# Mutating a minibinder against an SRPBCC family protein

The binder covers a surface where helices, strands and loops of the target meet. The target, an SRPBCC family protein from Actinomycetes, presents leucines and aromatic rings along its helices, a tryptophan, a histidine and a glutamate on its strands, and a pair of glutamates in a loop.

Target sequence: MPGQPPSVAASDKQVTEPVLEDGIEIDAPIDRVWALVKDVRRMPDWSPQVRSTRLRSGYLEIASGAQFTSLNSEAGLDWTTHGEIVRCTAERELAFRIEENWVIWSFLLERTESGGTRLTQRRETPDGISPLSKKLTETYLGGYEAFTASMRAGMRQTLENIKAEAERGGSI

Starting binder, 74 residues: DDEKKFKVIKIVLESLYDRLKKAGKDTTEVEEMLEKFKKAETSDEKKELYKEGKALVERIADENGLYFSERPGQ

A model of the two together, with the target as the first chain:
């Protein structure tokens, strides 16, 4: 069977965060958009906090199970995250889980009727949020609302940067 | 700022303690660091302890294959 949609067991005892989702329409063919978003090593090109992303030693390809490390910096704080690609279905979905907090980030692609691409970015916690991440969010300056606003702003910037790059490479 | 960083890394140290304890691993170094955090009074003490605490977290987490971050949810 090709990649299955996420199967979620009932997990009402886990601490979860609300799903965040944003989308953008890109005037570029889906194969072009896929080439950009499938490669987690390109995250520094899209996401303002990511300084670098490298596949972990022993991984050569972008595929389910591939592990990577990101170095991040924002507002005077530097931190490292470790991710694993959990779903990789060509021209449909790239999803990865962050080991520090258990968040799953995903990009979802659909063809539009005009021949372009609808790109959706999603942040969800189907495995819950790690206890440390929950505690850190509770202490976030400006509270949960400011944290969520920061996430939504980063997601929008990521989508806009991908759109700009995809449309720059297009020929009409 | 220095006071926020000190508070955040203390939370990370406490989480590390809990993970080591549940895994039946040695918690001595983390306990000793947390006692130093308890006694800190001045801004300069907290700034220095932040550096020491962060280095300890990074080393022990690496030695035990654990993943800890000072940043929530990203």
């Amino acid at each position: 069977m090709p990649g299955q949609p996420p199967s979620v067991a009932a997990s009402d005892k886990q601490v979860t965060e609300p799903v965040l989702e944003d989308g953008i329409e890109i005037d570029a063919p889906i194969d072009r958009v896929w080439a950009l978003v499938k490669d987690v090593r390109r995250m520094p090109d899209w996401s303002p906090q990511v300084r670098s992303t490298r596949l972990r030693s022993g991984y050569l390809e972008i595929a389910s199970g591939a592990q990577f490390t990101s170095l991040n910096s924002e507002a005077g704080l530097d931190w490292t995250t470790h991710g694993e690609i959990v779903r990789c279905t060509a021209e449909r979905e790239l999803a990865f889980r962050i080991e520090e907090n258990w968040v799953i980030w995903s990009f979802l692609l659909e063809r539009t009727e005009s021949g372009g691409t609808r790109l959706t970015q999603r942040r969800e916690t189907p495995d819950g949020i790690s206890p440390l991440s929950k505690k850190l969010t509770e202490t976030y300056l400006g509270g949960y609302e400011a944290f969520t606003a920061s996430m939504r702003a980063g997601m929008r910037q990521t989508l806009e940067n991908i759109k700009a790059e995809a449309e720059r490479g297009g020929s009409i | 700022d220095d006071e926020k960083k000190f508070k955040v890394i203390k939370i990370v140290l406490e989480s590390l303690y809990d993970r080591l304890k549940k895994a039946g691993k040695d918690t001595t170094e983390v306990e000793e660091m947390l006692e130093k955090f308890k006694k800190a009074e001045t801004s300069d003490e907290k700034k220095e302890l932040y550096k020491e605490g962060k280095a300890l977290v990074e080393r022990i987490a690496d030695e035990n294959g654990l993943y800890f971050s000072e940043r929530p949810g990203q």

In the starting model, the binder's first helix lies against target Leu132, Lys135 and Leu136, while its C-terminal loop reaches across all three kinds of surface. Every structure and every change in binding described here is computed, and none is measured. Each trial mutates the best design so far, called the template, and is compared with it. Mutations always refer to the binder.

## Trial 1: R71F

Following R71F, the complex shows greatly impaired predicted binding. Arg71, in the binder's terminal loop, forms a salt bridge with target Glu74 and rests against target Leu77 and Trp79. With phenylalanine, the binder cannot be placed reliably. A ring could suit the two hydrophobic neighbours but offers the glutamate no polar partner, which is the likely cost. The template is unchanged.

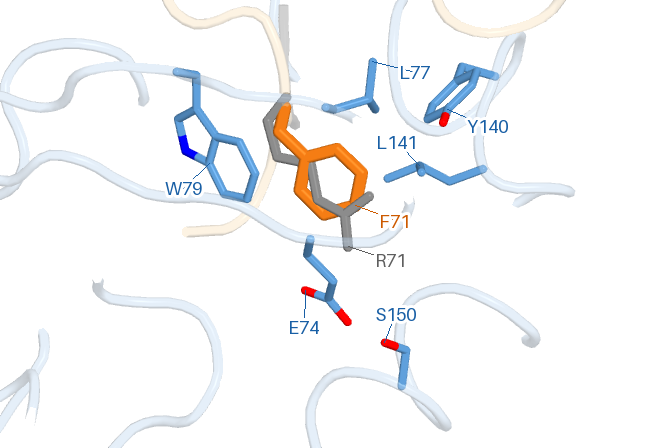
R71F, with the old side chain in gray, the new one in orange, and target residues including Glu74, Leu77 and Trp79 in blue. The close-ups each come from a single predicted structure, whose polar contacts are dashed; the text goes by what most predictions agree on, which may be fewer bonds.

## Trial 2: V12I, F68Q and R71V

If you make V12I, F68Q and R71V, predicted binding goes down. Binder positions 12, in the first helix, and 68, in the loop, both still touch target Leu132. Val71 keeps target Trp79 but loses Glu74 and Leu77, and binder Ser15 and Glu70 lose their packing too. The missing salt bridge is a plausible cause, though the three effects cannot be separated. None is kept.

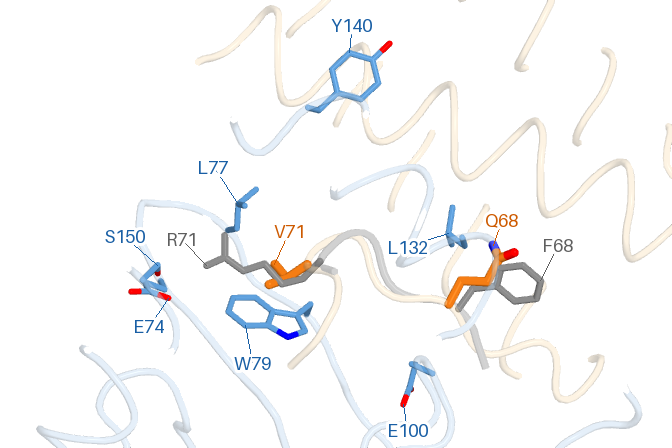
R71V and F68Q with target Glu74, Leu77, Trp79 and Leu132.

## Trial 3: V12W and Y67T

V12W with Y67T, compared with the template, produces much looser predicted binding. Binder Val12 touches target Leu132, and the loop's Tyr67 lies against target His82, Glu99 and Glu100. The variant has no dependable docked structure. Added bulk in the helix, the loss of a ring in the loop, or both could be responsible, and the pair is dropped.

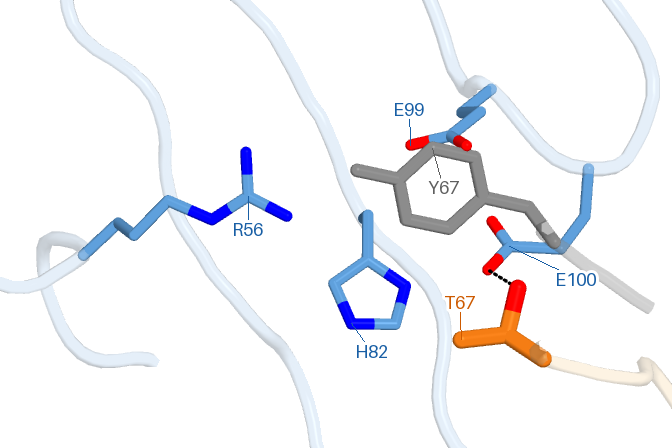
Y67T with target Arg56, His82, Glu99 and Glu100.

## Trial 4: Y50L, Y67V and Q74R

I'd call Y50L, Y67V and Q74R together a heavy loser for predicted binding. In the template, Tyr50 of the third helix grazes target Leu77, Tyr67 covers the target's His82 patch, and the terminal Gln74 meets target Met151 and makes a backbone hydrogen bond to Trp105. The variant's placement is too uncertain to show which change matters. The template stays.

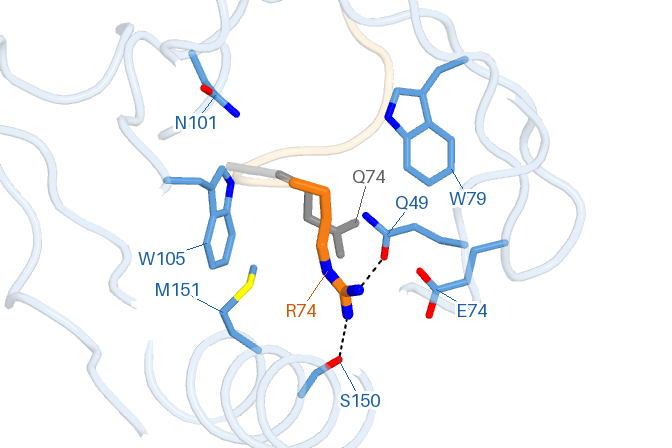
Q74R with target Glu74, Trp79, Trp105 and Met151.

## Trial 5: I11H, S15I and P72Q

In the presence of I11H, S15I and P72Q, modelled binding appears greatly diminished. Binder Ile11 touches target Lys135 and Leu136, Ser15 touches target Leu132, and the loop's Pro72 nestles against target Leu136, Thr137 and Phe147. No reliable arrangement emerges for the variant, which is discarded. Making two nonpolar contacts polar may hurt, as may losing proline's backbone rigidity.

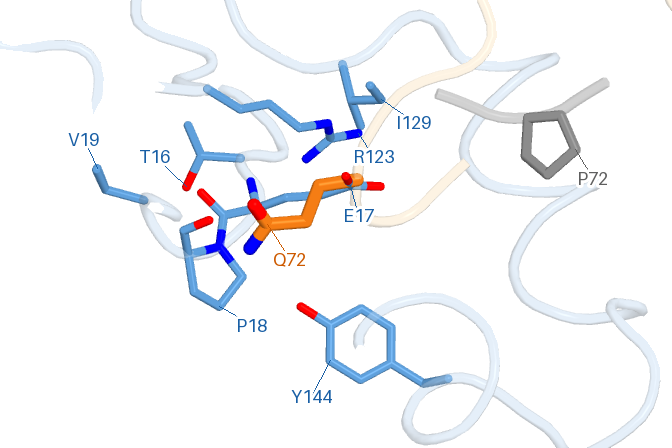
P72Q, with the variant laid onto the earlier design's pose, alongside target Pro18, Arg123, Ile129 and Tyr144.

## Trial 6: K4R

Following K4R, the complex shows impaired predicted binding. Lys4, early in the binder's first helix, has no steady partner in this template. Arginine brushes target Thr139 and Leu141, while binder Val12 loses target Leu132 and binder Arg71 loses target Leu77. Since the charge is the same, the larger end group may unsettle packing elsewhere. Lysine stays.

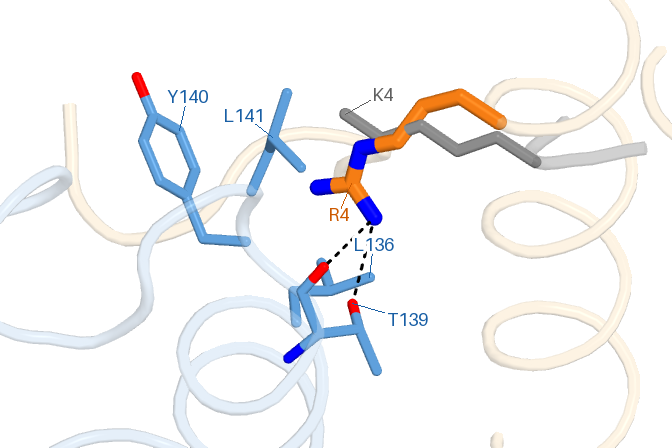
K4R with target Leu136, Thr139, Tyr140 and Leu141.

## Trial 7: V12A and Y67K

If you make V12A and Y67K, predicted binding goes down sharply. Alanine offers target Leu132 less surface than valine does. Lysine might seem a good match for target Glu99 and Glu100, but it lacks the flat face that tyrosine lays against them. With no trustworthy model of the bound variant, either explanation remains a guess. Neither mutation is kept.

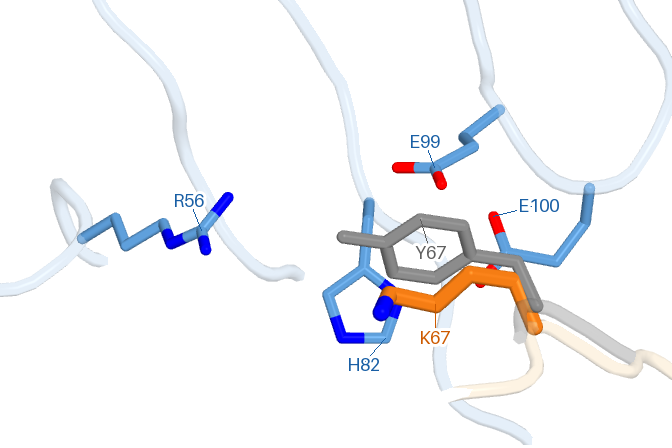
Y67K with target Arg56, His82, Glu99 and Glu100.

## Trial 8: P72H and G73V

Compared with the template, P72H with G73V produces much looser predicted binding. Binder Pro72 fits against the target's helical surface, and the Gly73 backbone hydrogen-bonds to target Arg123 and Ser133. The variant cannot be docked with confidence and is dropped. Proline and glycine have unusual backbone preferences, so replacing both with bulkier residues may reshape the loop.

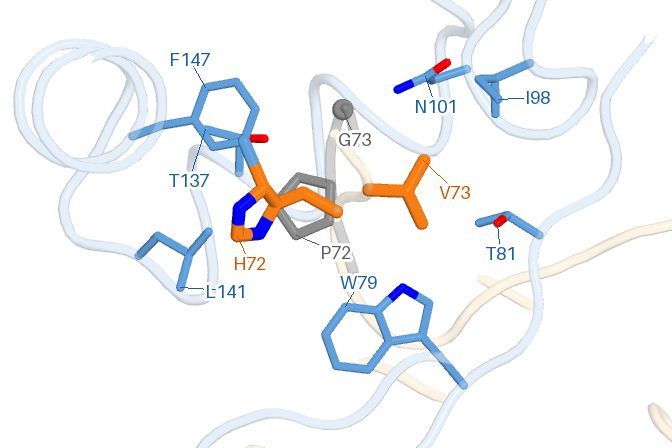
G73V and P72H with target Trp79, Asn101, Thr137 and Phe147.

## Trial 9: S15D

I'd call S15D a winner for predicted binding. Aspartate sits in the first helix against target Leu132, as serine does, while binder Val12 and Phe68 lose their packing with that leucine. No new salt bridge appears, and the contacts do not explain the gain. This variant becomes the template.

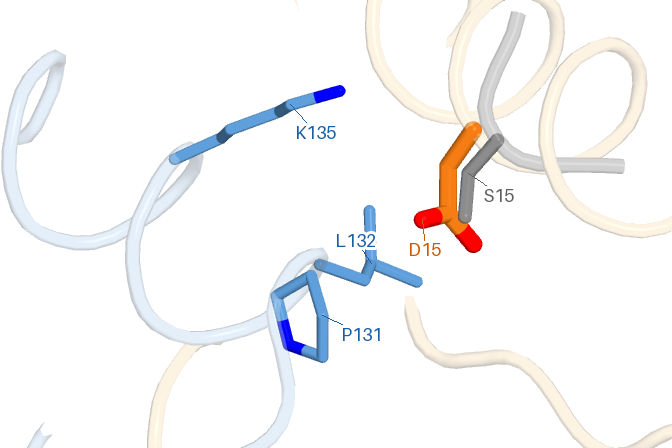
S15D with target Pro131, Leu132 and Lys135.

## Trial 10: F68L and R71H

In the presence of F68L and R71H, modelled binding appears enhanced. Binder Leu68 settles against target Leu132, which Phe68 only skims. His71 replaces the salt bridge to target Glu74 with a hydrogen bond and still touches Leu77 and Trp79, suggesting that a polar partner is enough there.

Elsewhere, binder Lys4 and Val8 gain contact with target Tyr140, and binder Ser69 with target Trp79. Binder Gly73 loses both backbone hydrogen bonds, and Tyr67 loses a contact with target Pro2. Both mutations carry forward, and neither can be credited alone.

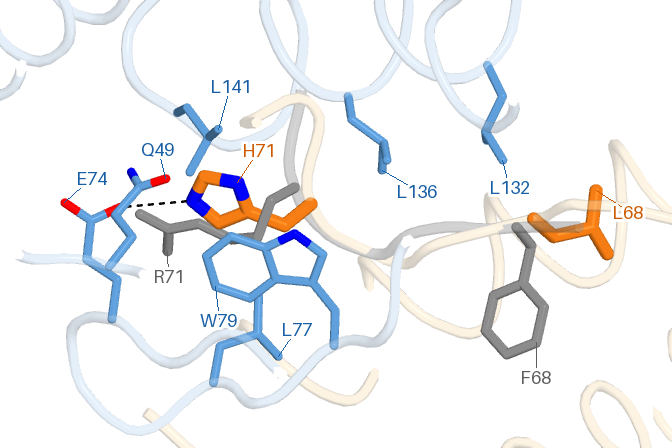
R71H and F68L with target Glu74, Leu77, Trp79 and Leu132.

## Trial 11: K5H and P72L

Following K5H and P72L, the complex shows severely impaired predicted binding. Lys5, in the binder's first helix, hydrogen-bonds to the backbone of target Gly76. Binder Pro72 is now surrounded by target Ser133, Leu136, Thr137, Leu141 and Phe147, with a backbone hydrogen bond to Asn101. The variant finds no convincing placement. Leucine may fit this niche poorly, or histidine may lack lysine's reach. The template stays.

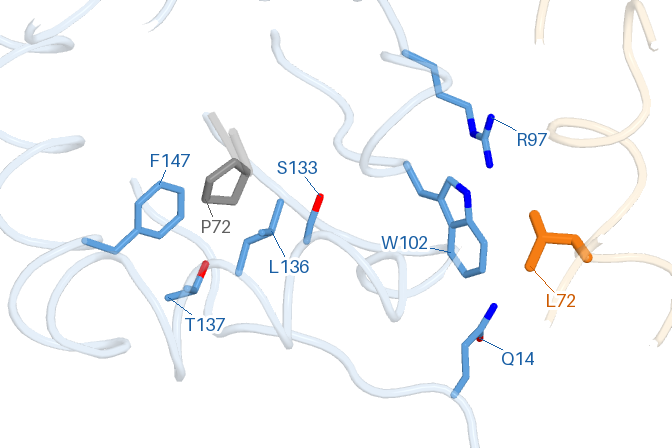
P72L, with the variant laid onto the earlier design's pose, alongside target Ser133, Leu136, Thr137 and Phe147.

## Trial 12: V8I, D15Y and A23K

If you make V8I, D15Y and A23K, predicted binding goes up. All three lie in the first helix. Ile8 keeps valine's contact with target Tyr140, Tyr15 keeps aspartate's with target Leu132, and position 23 has no steady partner before or after. The larger side chains at 8 and 15 may bury more nonpolar surface, though neither is tested alone.

Binder Val12 also regains target Leu132, while binder Ile11, Tyr67 and His71 lose contacts with target Lys135, Arg56 and Leu77, respectively. All three mutations join the template.

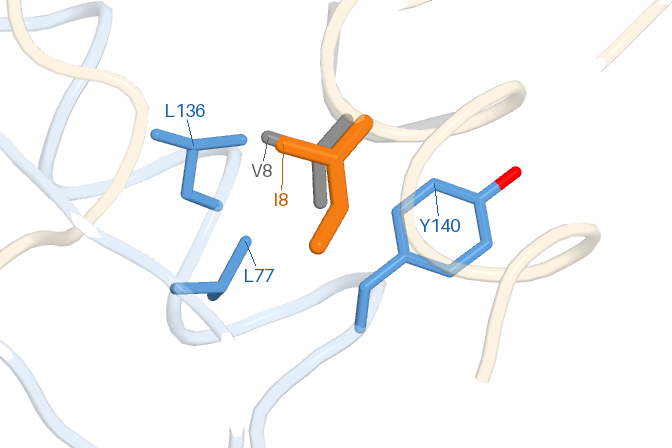
V8I with target Leu77, Leu136 and Tyr140.

## Trial 13: D1S

D1S, compared with the template, produces roughly equivalent predicted binding. Neither aspartate nor serine at the binder's N-terminus holds a contact with the target, so the lost charge probably matters little. The template keeps Asp1.

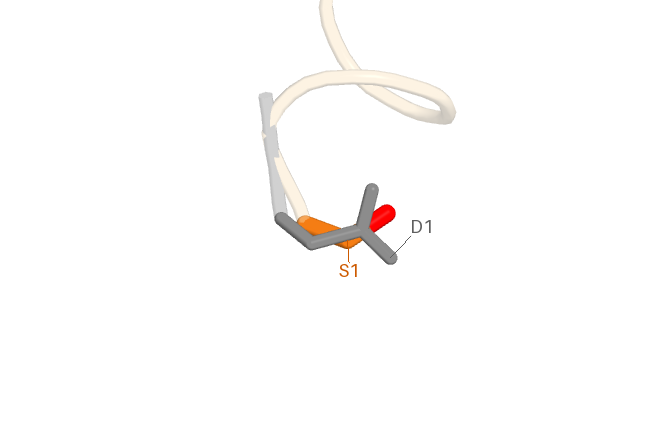
D1S, with no target residue close enough to be drawn.

## Trial 14: I9M, R19Q and K22A

I'd call I9M, R19Q and K22A about neutral for predicted binding. First-helix positions 9 and 19 make no lasting contact in either version, and Ala22 gives up only a glancing touch on target Ser7. Binder Gln74 gains a hydrogen bond to target Thr81 without evident benefit. The mutations are not carried forward.

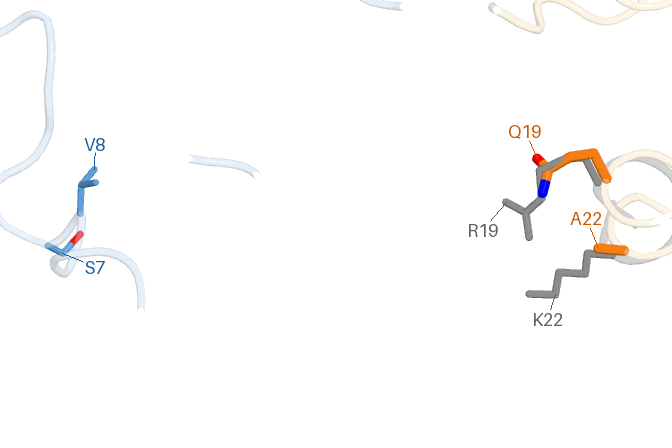
K22A and R19Q with target Ser7 and Val8.

## Trial 15: K7Q and E70Y

In the presence of K7Q and E70Y, modelled binding appears greatly diminished. Position 7, in the first helix, has no steady contact either way. In the loop, Glu70 rests on target Leu77, whereas Tyr70 meets Trp79, and binder Gly73 loses its backbone hydrogen bond to that tryptophan. Binder Tyr50 and Ser69 gain packing, evidently without compensating. The new ring may disturb the loop's seating, although K7Q cannot be excluded. Both are dropped.

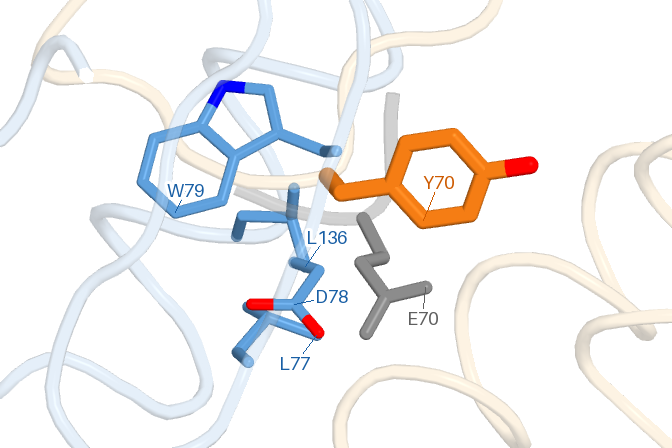
E70Y with target Leu77, Asp78, Trp79 and Leu136.

## Trial 16: Y67H

Following Y67H, the complex shows impaired predicted binding. Histidine keeps tyrosine's contacts with target His82, Glu99 and Glu100 and adds hydrogen bonds to the first two, so the contacts alone do not explain the loss. Tyrosine's larger ring may cover this patch better, which would fit the other replacements tried here. Tyr67 stays.

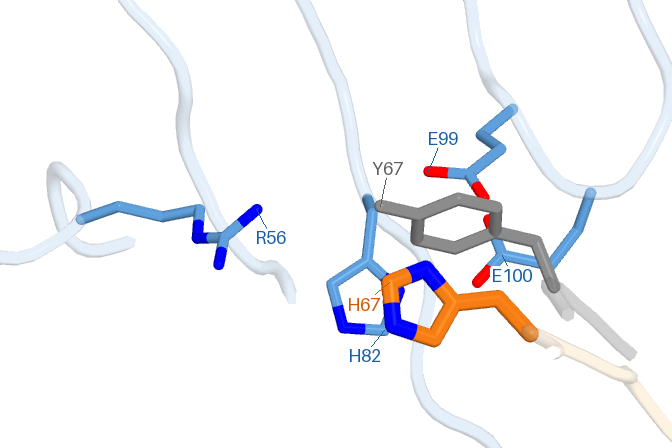
Y67H with target Arg56, His82, Glu99 and Glu100.

## Trial 17: K4E, K21A and Q74K

If you make K4E, K21A and Q74K, predicted binding goes down steeply. Binder Lys4 now lies along target Tyr140 and hydrogen-bonds to its backbone, whereas Glu4 only grazes target Leu141. Helix position 21 has no steady partner in either form. Lys74 trades glutamine's many faint contacts for a salt bridge with target Glu74 and packing against Trp79 and Met151.

The binder also shifts, gaining some contacts but losing those of its Lys5, Ile8 and Pro72 with target Leu77, Tyr140 and Asn101, respectively. A weaker hold on Tyr140 may outweigh the new salt bridge. The template is unchanged.

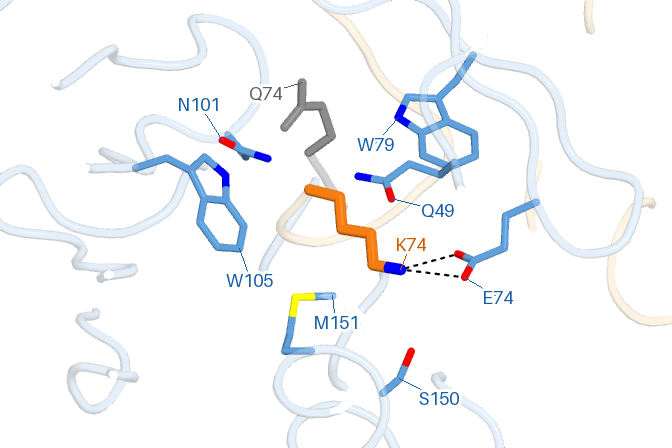
Q74K with target Glu74, Trp79, Trp105 and Met151.

## Trial 18: Y15S, D18S and Y67A

Compared with the template, Y15S, D18S and Y67A produce much looser predicted binding. Binder Ser15 still touches target Leu132, and helix position 18 remains without a steady contact. Ala67 keeps target Glu99 and Glu100 but loses His82, while binder Ile11 regains target Lys135. Removing two rings probably leaves less surface buried, though their shares are unknown. None of these mutations is kept.

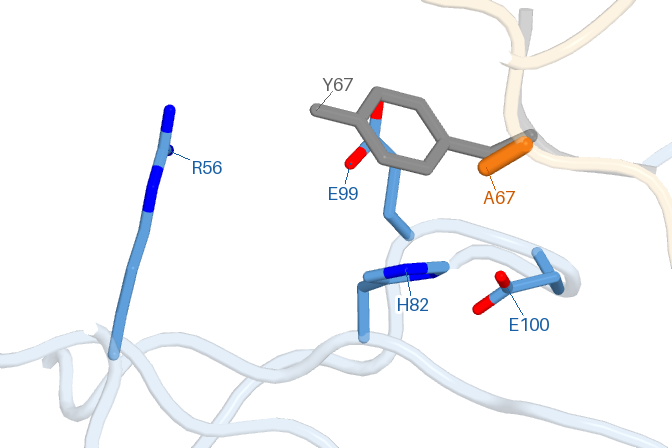
Y67A with target Arg56, His82, Glu99 and Glu100.

## The final design: V8I, S15Y, A23K, F68L and R71H

The best design is the template from trial 12, with position 15 having passed through aspartate on its way to tyrosine. It is predicted to bind far better than the starting binder, and its interface is modelled with confidence.

Final sequence: DDEKKFKIIKIVLEYLYDRLKKKGKDTTEVEEMLEKFKKAETSDEKKELYKEGKALVERIADENGLYLSEHPGQ

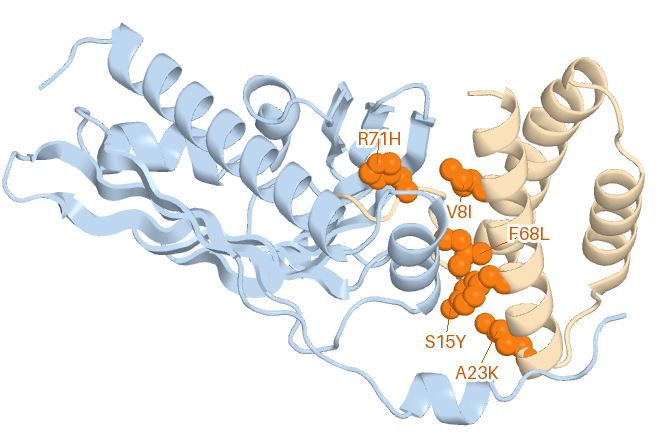
The whole final complex, with the target in pale blue, the binder in pale orange, and side chains that differ from the start as orange spheres.

## What this target wants from a binder

The predictions favor a first helix that lays nonpolar surface along the target's helical face: Ile8 against target Tyr140, Ile11 against Leu136 and Thr139, and Val12 and Tyr15 against Leu132. Binder position 15 is not strictly hydrophobic, since aspartate also improves on serine. Binder lysines at 4, 5 and 54 donate hydrogen bonds to the target backbone at Tyr140, Gly76 and Asp78.

In the binder's terminal loop, the predictions favor tyrosine at 67 over target His82, Glu99 and Glu100, leucine at 68 against target Leu132, and a side chain at 71 that can bond to target Glu74 while resting on Trp79. They also favor keeping Pro72 in its largely nonpolar niche, followed by Gly73.

They disfavor replacing binder Tyr67, putting a purely hydrophobic residue at 71, and exchanging Lys4 even for arginine, each supported by a single mutation. Replacing Pro72 or placing a ring at 70 also looks risky, though that evidence comes only from combinations. Binder positions 1, 9, 19 and 22 tolerate the changes tried. An added hydrogen bond or salt bridge does not by itself bring a predicted gain, and the favored designs keep the loop's Tyr67 and Pro72 while adjusting the packing around them.